# Mutating a nanobody against an ASCH domain-containing protein

A tryptophan on one of the target's helices stood out at this site, which also took in a short strand, a tryptophan-bearing loop and several glutamates. The target was an ASCH domain-containing protein from the Terrabacteria group, and the binder was a 118-residue nanobody. All structures and binding changes were computed by a model, and none was measured.

Target sequence: MIISERTAQFGWEDDDGRGMRIIRMIMDGSKTATCSPMFSYTEDELAEIYANKDQIVTVIDKDERPWCNIRMLDVFETPFGDPDPRLVSGEGAGEDAEKFRQDHRLEWKDWFEEQGYALTEQMMLVAEVFELVEVAE

Starting nanobody: QVQLQESGGGLVQAGGSLRLSCAASGTIRMIPKMGWYRQAPGKEREFVATISGRDKPKYADSVKGRFTISRDNAKNTVYLQMNSLKPEDTAVYYCAVQTFPPRIRKYWGQGTQVTVSS

Predicted complex (target, then binder):
């Protein structure tokens, strides 16, 4: 597999294996989108994310080990309270936007509490929609 | 772009102490998780300590009880107080900042040398 200079990293110290679970879902095709709160990005980080559209991106773990390549199909903004169907489906919620919201309320609970922020329906997300191209040998 | 500046490294005798500092600058929209890693010659970089936005620290087993991580949120600065230093602690120490999960970025400093003589 050819390693791209463009990367998407999943996993961090003390994540209880969540990063690797996400990577495995990307590799098995059950996860075809990801999102983050727009406010969590700097201007330069947002520019980089948007520049990944139509590019090959290498998925890496917390130790920067490459696992697979994806093609970034689209990058866009969508509100948490009315999320784009491609994001809802790509995150494994089918057509169920409320399941998508509840899953992310649970997933992000500790981080929002640590930061003192409320997760609101008006909060903008940056969504990345992608397809698997190749798994590392 | 986040930039990290480490300071406080140096040469110390075994049993001594050092205090490392790392100031983060640039546009940070959330309080980051900050931490320290180290790399000894011929070894892979290893985790030392992290602290979250609520100041909850985590430590590698090899440094528990000897090292203390802390942060000053007003200055976006993380500290590592290193006590009871051993020759095995000799390494380049790197400051790191981690962004919001699950799609994370890590930003690294250029490192500061800590040398512990016997």
């Amino acid at each position: 597999m050819i390693i791209s200079e463009r990367t998407a990293q999943f996993g961090w110290e003390d994540d209880d294996g969540r990063g690797m679970r996400i990577i495995r879902m990307i590799m098995d095709g059950s996860k075809t989108a990801t999102c983050s709160p727009m406010f969590s990005y700097t201007e330069d980080e947002l520019a980089e994310i948007y520049a990944n559209k139509d590019q090959i991106v290498t998925v890496i773990d917390k130790d920067e080990r490459p696992w697979c390549n994806i093609r970034m199909l689209d990058v866009f903004e969508t509100p948490f309270g009315d999320p784009d169907p491609r994001l809802v489906s790509g995150e494994g919620a089918g057509e169920d936007a409320e399941k998508f919201r509840q899953d992310h309320r649970l997933e992000w609970k500790d981080w929002f509490e640590e930061q003192g922020y409320a997760l609101t329906e008006q909060m903008m997300l940056v969504a990345e929609v992608f397809e698997l191209v190749e798994v590392a040998e | 772009q986040v930039q990290l500046q480490e300071s406080g490294g140096g040469l110390v005798q075994a049993g001594g102490s050092l205090r490392l500092s790392c100031a983060a600058s640039g546009t940070i929209r959330m309080i980051p998780k900050m931490g320290w890693y180290r790399q000894a010659p011929g070894k892979e970089r290893e985790f030392v300590a992290t602290i979250s936005g609520r100041d909850k620290p985590k430590y590698a087993d090899s440094v528990k009880g000897r090292f203390t991580i802390s942060r000053d949120n007003a200055k976006n600065t993380v500290y590592l107080q290193m006590n009871s230093l051993k020759p095995e602690d000799t390494a380049v120490y790197y400051c790191a900042v981690q962004t919001f999960p699950p799609r994370i970025r890590k930003y690294w400093g250029q490192g500061t040398q800590v040398t512990v003589s016997s």

Numbering is sequential along each chain, without an antibody scheme. Every mutation was made in the binder, starting from the best design so far, called the reference.

## Trial 1

P101F/R103K altered CDR3. P101 had rested against target W12 and W111. R103 had lain along target A8 and F10, hydrogen-bonded to the T7 backbone and formed a salt bridge with E128.

The pair probably impaired binding and was dropped. The pose shifted, with F101 leaving target W12 for P37, W108, W111 and F112, while K103 kept only the salt bridge. Lysine lacks arginine's flat, multi-donor tip, and the new ring may have crowded its neighbor F100, which lost target P37 and S40.

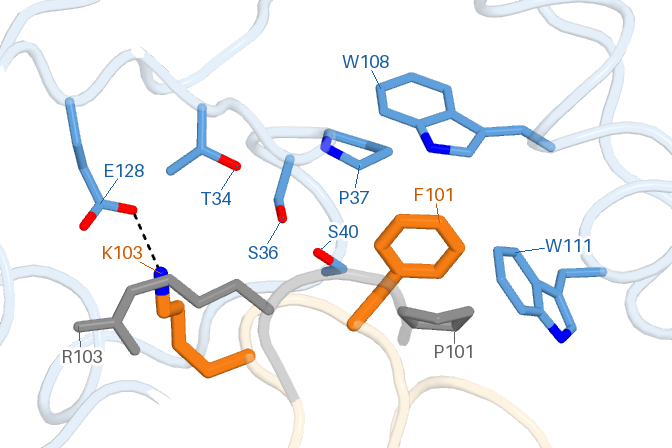
R103K and P101F near target W108, W111 and E128, with old side chains gray, new ones orange and target residues blue. Dashes in these pictures mark polar contacts in a single prediction; only those that persist from model to model count as bonds in the text.

## Trial 2

R54H/Y107L replaced a CDR2 arginine lying against target E114 and a CDR3 tyrosine hydrogen-bonded to target E45.

In this variant, predicted binding was weaker than in the reference, which stayed. H54 still met E114 and added a backbone hydrogen bond, but L107 had no lasting contact. Losing a hydroxyl and a positive charge beside glutamates could both have cost something.

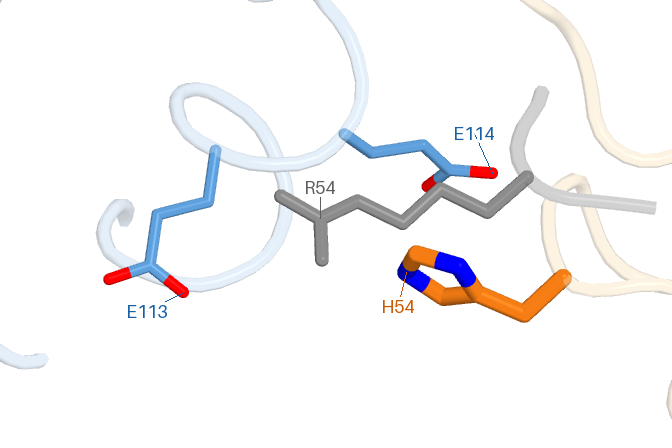
R54H beside target E113 and E114.

## Trial 3

M30F/K56R changed M30 in CDR1, which had leaned on target F39 and Q115, and K56 in CDR2, which had no stable contact.

With M30F/K56R, predicted affinity rose, and the variant became the reference. F30 only grazed target S40 and Q115, and R56 made no lasting contact, so neither obviously explained the gain. Elsewhere, binder R105 traded its salt bridge from target E48 to E45 and reached S40 and Y41.

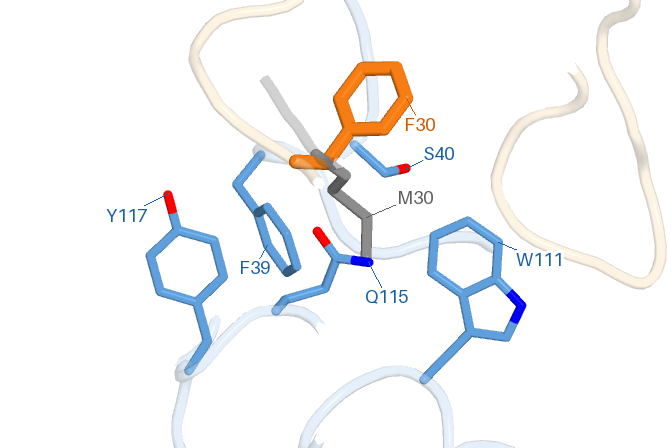
M30F among target F39, S40, W111 and Q115.

## Trial 4

P102A/R105Y returned to CDR3. P102 had touched target W12 and I22, while R105 had contacted S40 and Y41 and paired with E45.

These mutations yielded a binder predicted to be tighter, and both were carried forward. A102 merely brushed the target. Y105 lay against target Y41, E45, E48 and I49 and hydrogen-bonded to E48. A ring with a polar tip plausibly suited this partly greasy, partly acidic surface, though removing the proline may also have let the loop settle.

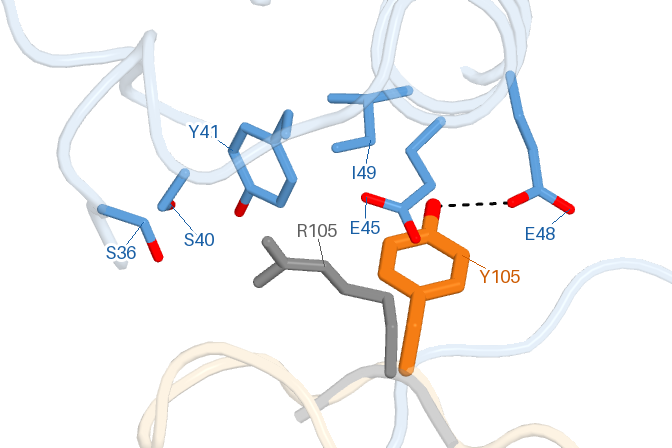
R105Y among target Y41, E45, E48 and I49.

## Trial 5

F100L/R103M replaced two CDR3 side chains. F100 had nestled among target S36, P37, S40, W108 and W111, and R103 had spanned T7, A8, F10 and E128.

The variant greatly underperformed the reference in the prediction and was discarded. L100 kept only target W111 and M103 only F10, and binder I104 lost its backbone hydrogen bond to target Q9. Leucine probably underfilled the pocket, and methionine could not replace arginine's polar bonds.

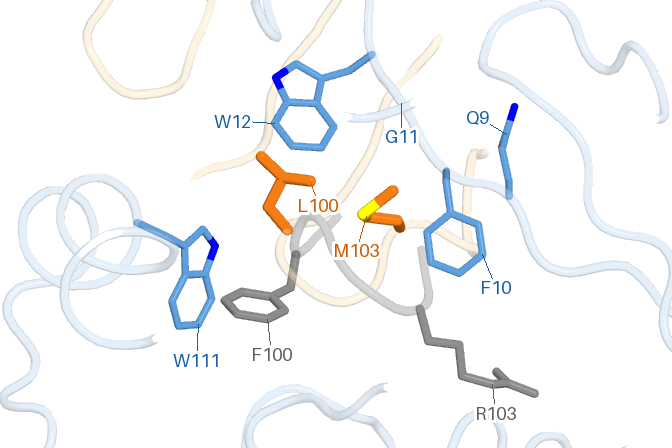
R103M and F100L near target F10, W12 and W111, with the old binder overlaid on the new pose.

## Trial 6

R29K/F30L changed CDR1, where R29 had hydrogen-bonded to the backbone of target Y41 and F30 now sat against S40 and W111.

Against the reference, the pair was predicted to leave binding about the same, and it was not adopted. K29 made no lasting contact, while L30 touched target F39, S40, W111 and Q115. Either both positions were tolerant or the broader packing offset the lost bond.

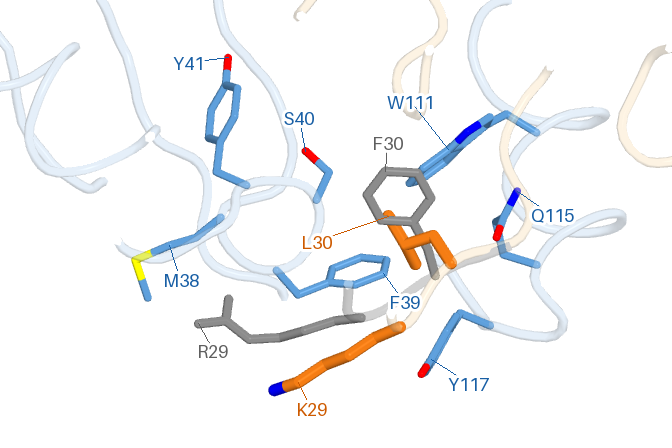
F30L and R29K near target F39, S40, Y41 and W111.

## Trial 7

T99R/I104P altered CDR3. T99 had only grazed target E45. I104 had packed against target Q9 and W12, with a backbone-to-backbone hydrogen bond to Q9.

T99R/I104P probably weakened binding and was set aside. R99 gained a salt bridge with E45, but P104 made only glancing contacts. Proline has no amide hydrogen and restricts the backbone, so disrupted pairing with the target's strand may have outweighed the new bridge.

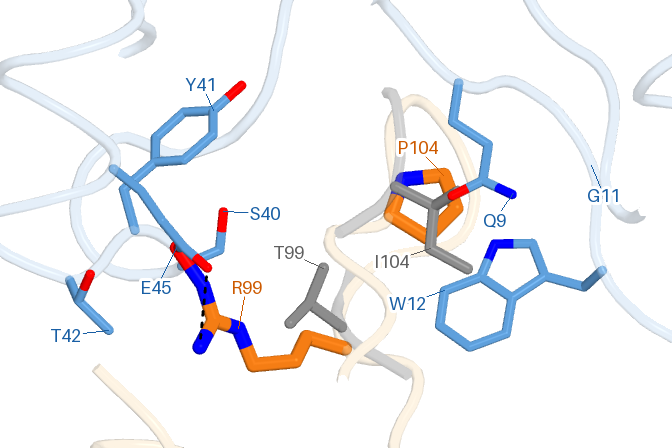
I104P and T99R near target Q9, W12 and E45.

## Trial 8

R54D/Y105T replaced R54, which had touched target E114 and hydrogen-bonded to the E113 backbone, and Y105, which had covered Y41, E45, E48 and I49.

In this variant, modelled binding was far weaker, so the reference stood. D54 put a negative charge next to target E114, and T105 reached only E45. Repulsion and lost packing were both plausible causes.

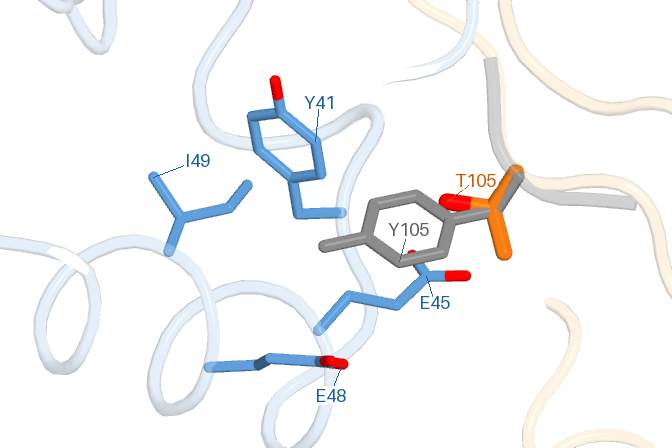
Y105T facing target Y41, E45, E48 and I49.

## Trial 9

I31L/Y105K changed CDR1 residue I31, whose backbone had hydrogen-bonded to target Q115, and again removed the tyrosine from the Y41–I49 surface.

With I31L/Y105K, predicted affinity fell sharply, and neither was kept. L31 preserved the backbone bond, whereas K105 formed a salt bridge with target E48 but lost the packing. This suggested that charge pairing could not replace the ring, although L31 was not tested alone.

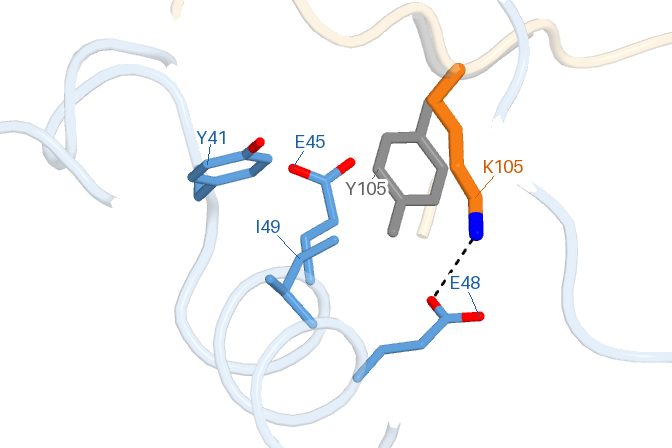
Y105K facing target Y41, E45, E48 and I49.

## Trial 10

P101V/R103L revisited CDR3. P101 had touched target W12 and W111, with a backbone hydrogen bond to R18, and R103 had bridged T7, A8, F10 and E128.

The pair yielded a much looser binder in the model and was dropped. V101 only skimmed target W108. L103 kept A8 and F10 but lost both polar bonds. Hydrophobic contact alone seemed insufficient at 103, and valine may have changed the loop's shape.

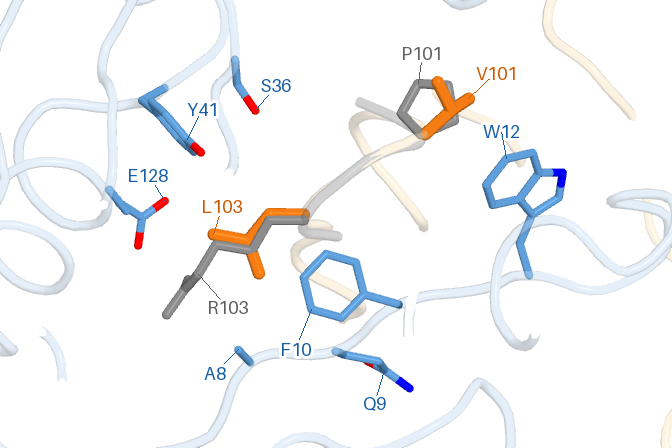
R103L and P101V near target A8, F10, W12 and E128.

## Trial 11

F30Y/K106R changed F30, set against target S40 and W111, and K106 in CDR3, hydrogen-bonded to the backbone of target K62.

The variant was predicted to outperform the reference and replaced it. Both new residues kept their predecessors' contacts. Elsewhere, binder framework Y37 gained a hydrogen bond to target E13, and binder F100 regained target F112, lost in trial 4. A subtle reseating may have helped, but neither mutation could be credited individually.

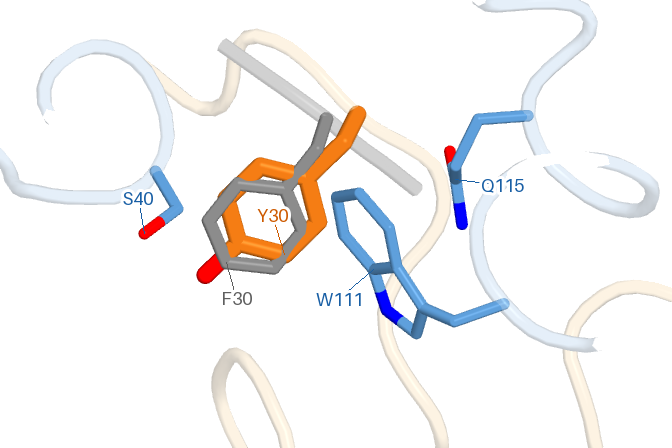
F30Y beside target S40, W111 and Q115.

## Trial 12

G53S/T99Y enlarged two small residues: G53 in CDR2 had just brushed target E114, and T99 had just brushed E45.

Against the reference, the pair was predicted to make a much poorer binder, and it was discarded. S53 hydrogen-bonded to target E114, and the Y99 backbone to W111. However, binder R29, F100 and Y105 lost links to target Y117, F112 and E48, respectively. The added bulk may have unsettled existing contacts.

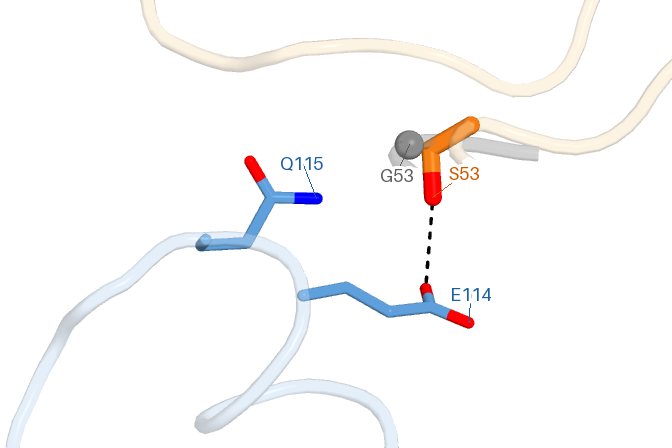
G53S beside target E114 and Q115.

## Trial 13

G53R/R54K altered adjacent CDR2 residues. G53 had grazed target E114, and R54 had rested against it.

G53R/R54K probably impaired binding severely, and the reference stayed. R53 contacted target Q115, and K54 touched E114, Q115 and G116, each with a backbone hydrogen bond. Yet the bonds from binder R29 to target Y117 and from binder Y37 to target E13 disappeared. Local gains may have come at the cost of the overall fit.

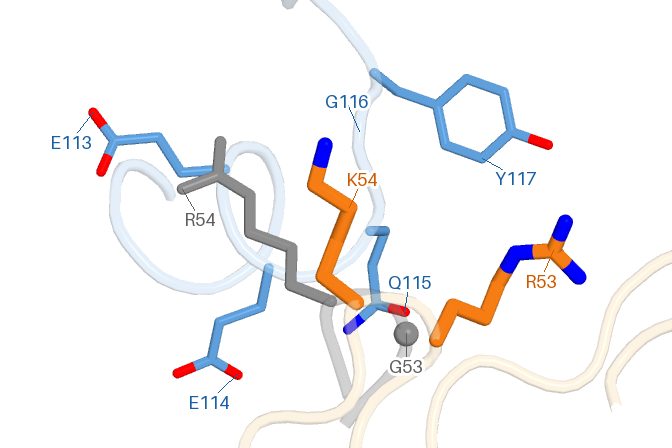
R54K and G53R near target E114, Q115 and G116, with the old binder overlaid on the new pose.

## Trial 14

P32N/G53S replaced a CDR1 proline with no lasting target contact and the glycine beside target E114.

In this variant, computed binding was weaker, and it was not kept. N32 reached target W111, S53 hydrogen-bonded to Q115, and binder R56 paired with E114. Again, binder R29 lost target Y117 and binder F100 lost F112. The proline and glycine may have mattered more for loop shape than for contact.

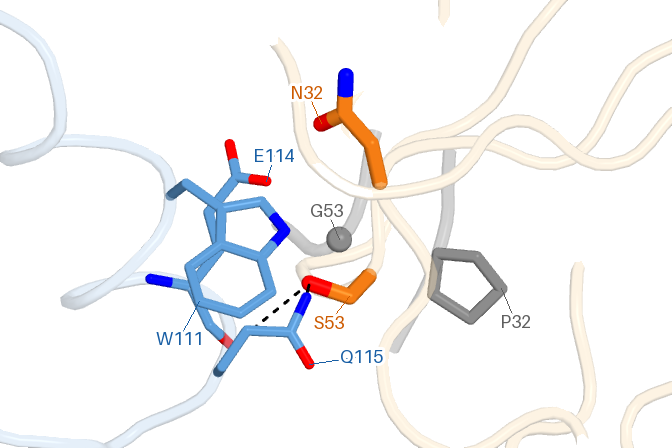
G53S and P32N near target W111, E114 and Q115.

## Trial 15

Y30M/R106D restored the original methionine where Y30 had met target S40 and W111, and reversed the charge of R106, which had bonded to the K62 backbone.

With Y30M/R106D, predicted affinity dropped steeply, so the reference held. M30 kept both contacts and added target Q115, while D106 bonded to Q9 instead of K62. Binder R29, Y37 and F100 each lost a contact. Aspartate cannot donate to a backbone carbonyl and may have suited this acidic target poorly, though losing the ring could also have contributed.

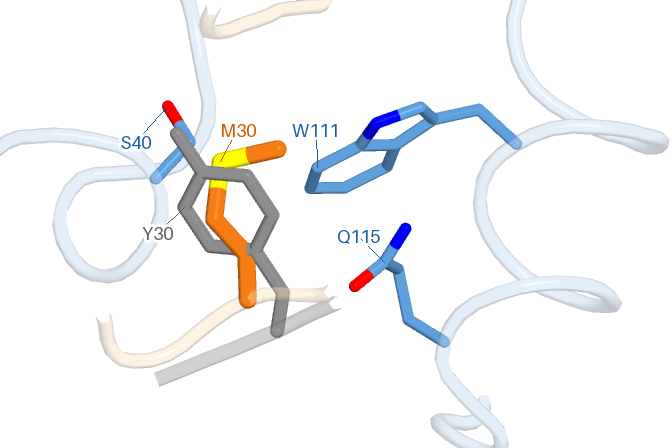
Y30M beside target S40, W111 and Q115.

## Trial 16

P32N/P101V removed two prolines: P32 had no stable contact, and P101 had lain against target W12 and W111.

The pair yielded a binder expected to be looser and was dropped. N32 only skimmed target W111 and E114, and V101 barely reached the tryptophans. Binder R29 and F100 again lost target Y117 and F112. Less rigid loops and poorer packing were plausible reasons.

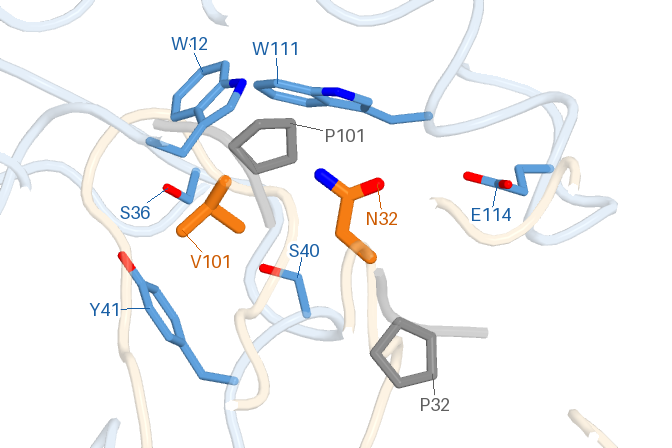
P101V and P32N near target W12, W111 and E114.

## What the predictions favor

The best design came from trial 11 and carried M30Y/K56R/P102A/R105Y/K106R. It was predicted to bind far better than the starting nanobody, with a confidently modelled interface.

Final nanobody: QVQLQESGGGLVQAGGSLRLSCAASGTIRYIPKMGWYRQAPGKEREFVATISGRDRPKYADSVKGRFTISRDNAKNTVYLQMNSLKPEDTAVYYCAVQTFPARIYRYWGQGTQVTVSS

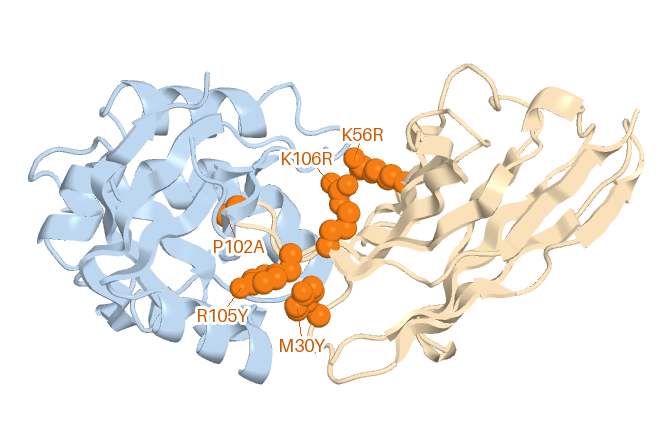
The final complex, with the target pale blue, the binder pale orange and side chains that differ from the start shown as orange spheres.

Because mutations came in pairs, preferences at single positions remained inferences. CDR3 carried most of the interface. The predictions favored phenylalanine at binder position 100, in the pocket lined by target P37, W108, W111 and F112, and proline at 101, against W12 and W111. They favored arginine at 103 to reach both target T7 and E128, and a residue at 104 whose backbone could pair with Q9. Tyrosine suited 105, combining packing with a bond to target E48, while arginine at 106 and tyrosine at 107 supplied bonds to K62 and E45. Binder position 30, beside target W111, did well with an aromatic ring, though leucine appeared tolerable.

The predictions argued against acidic residues at 54 or 106, proline at 104, enlarging binder T99 or G53, and replacing binder P32 or P101. New hydrogen bonds and salt bridges often failed to improve predicted binding when established contacts were lost along the way.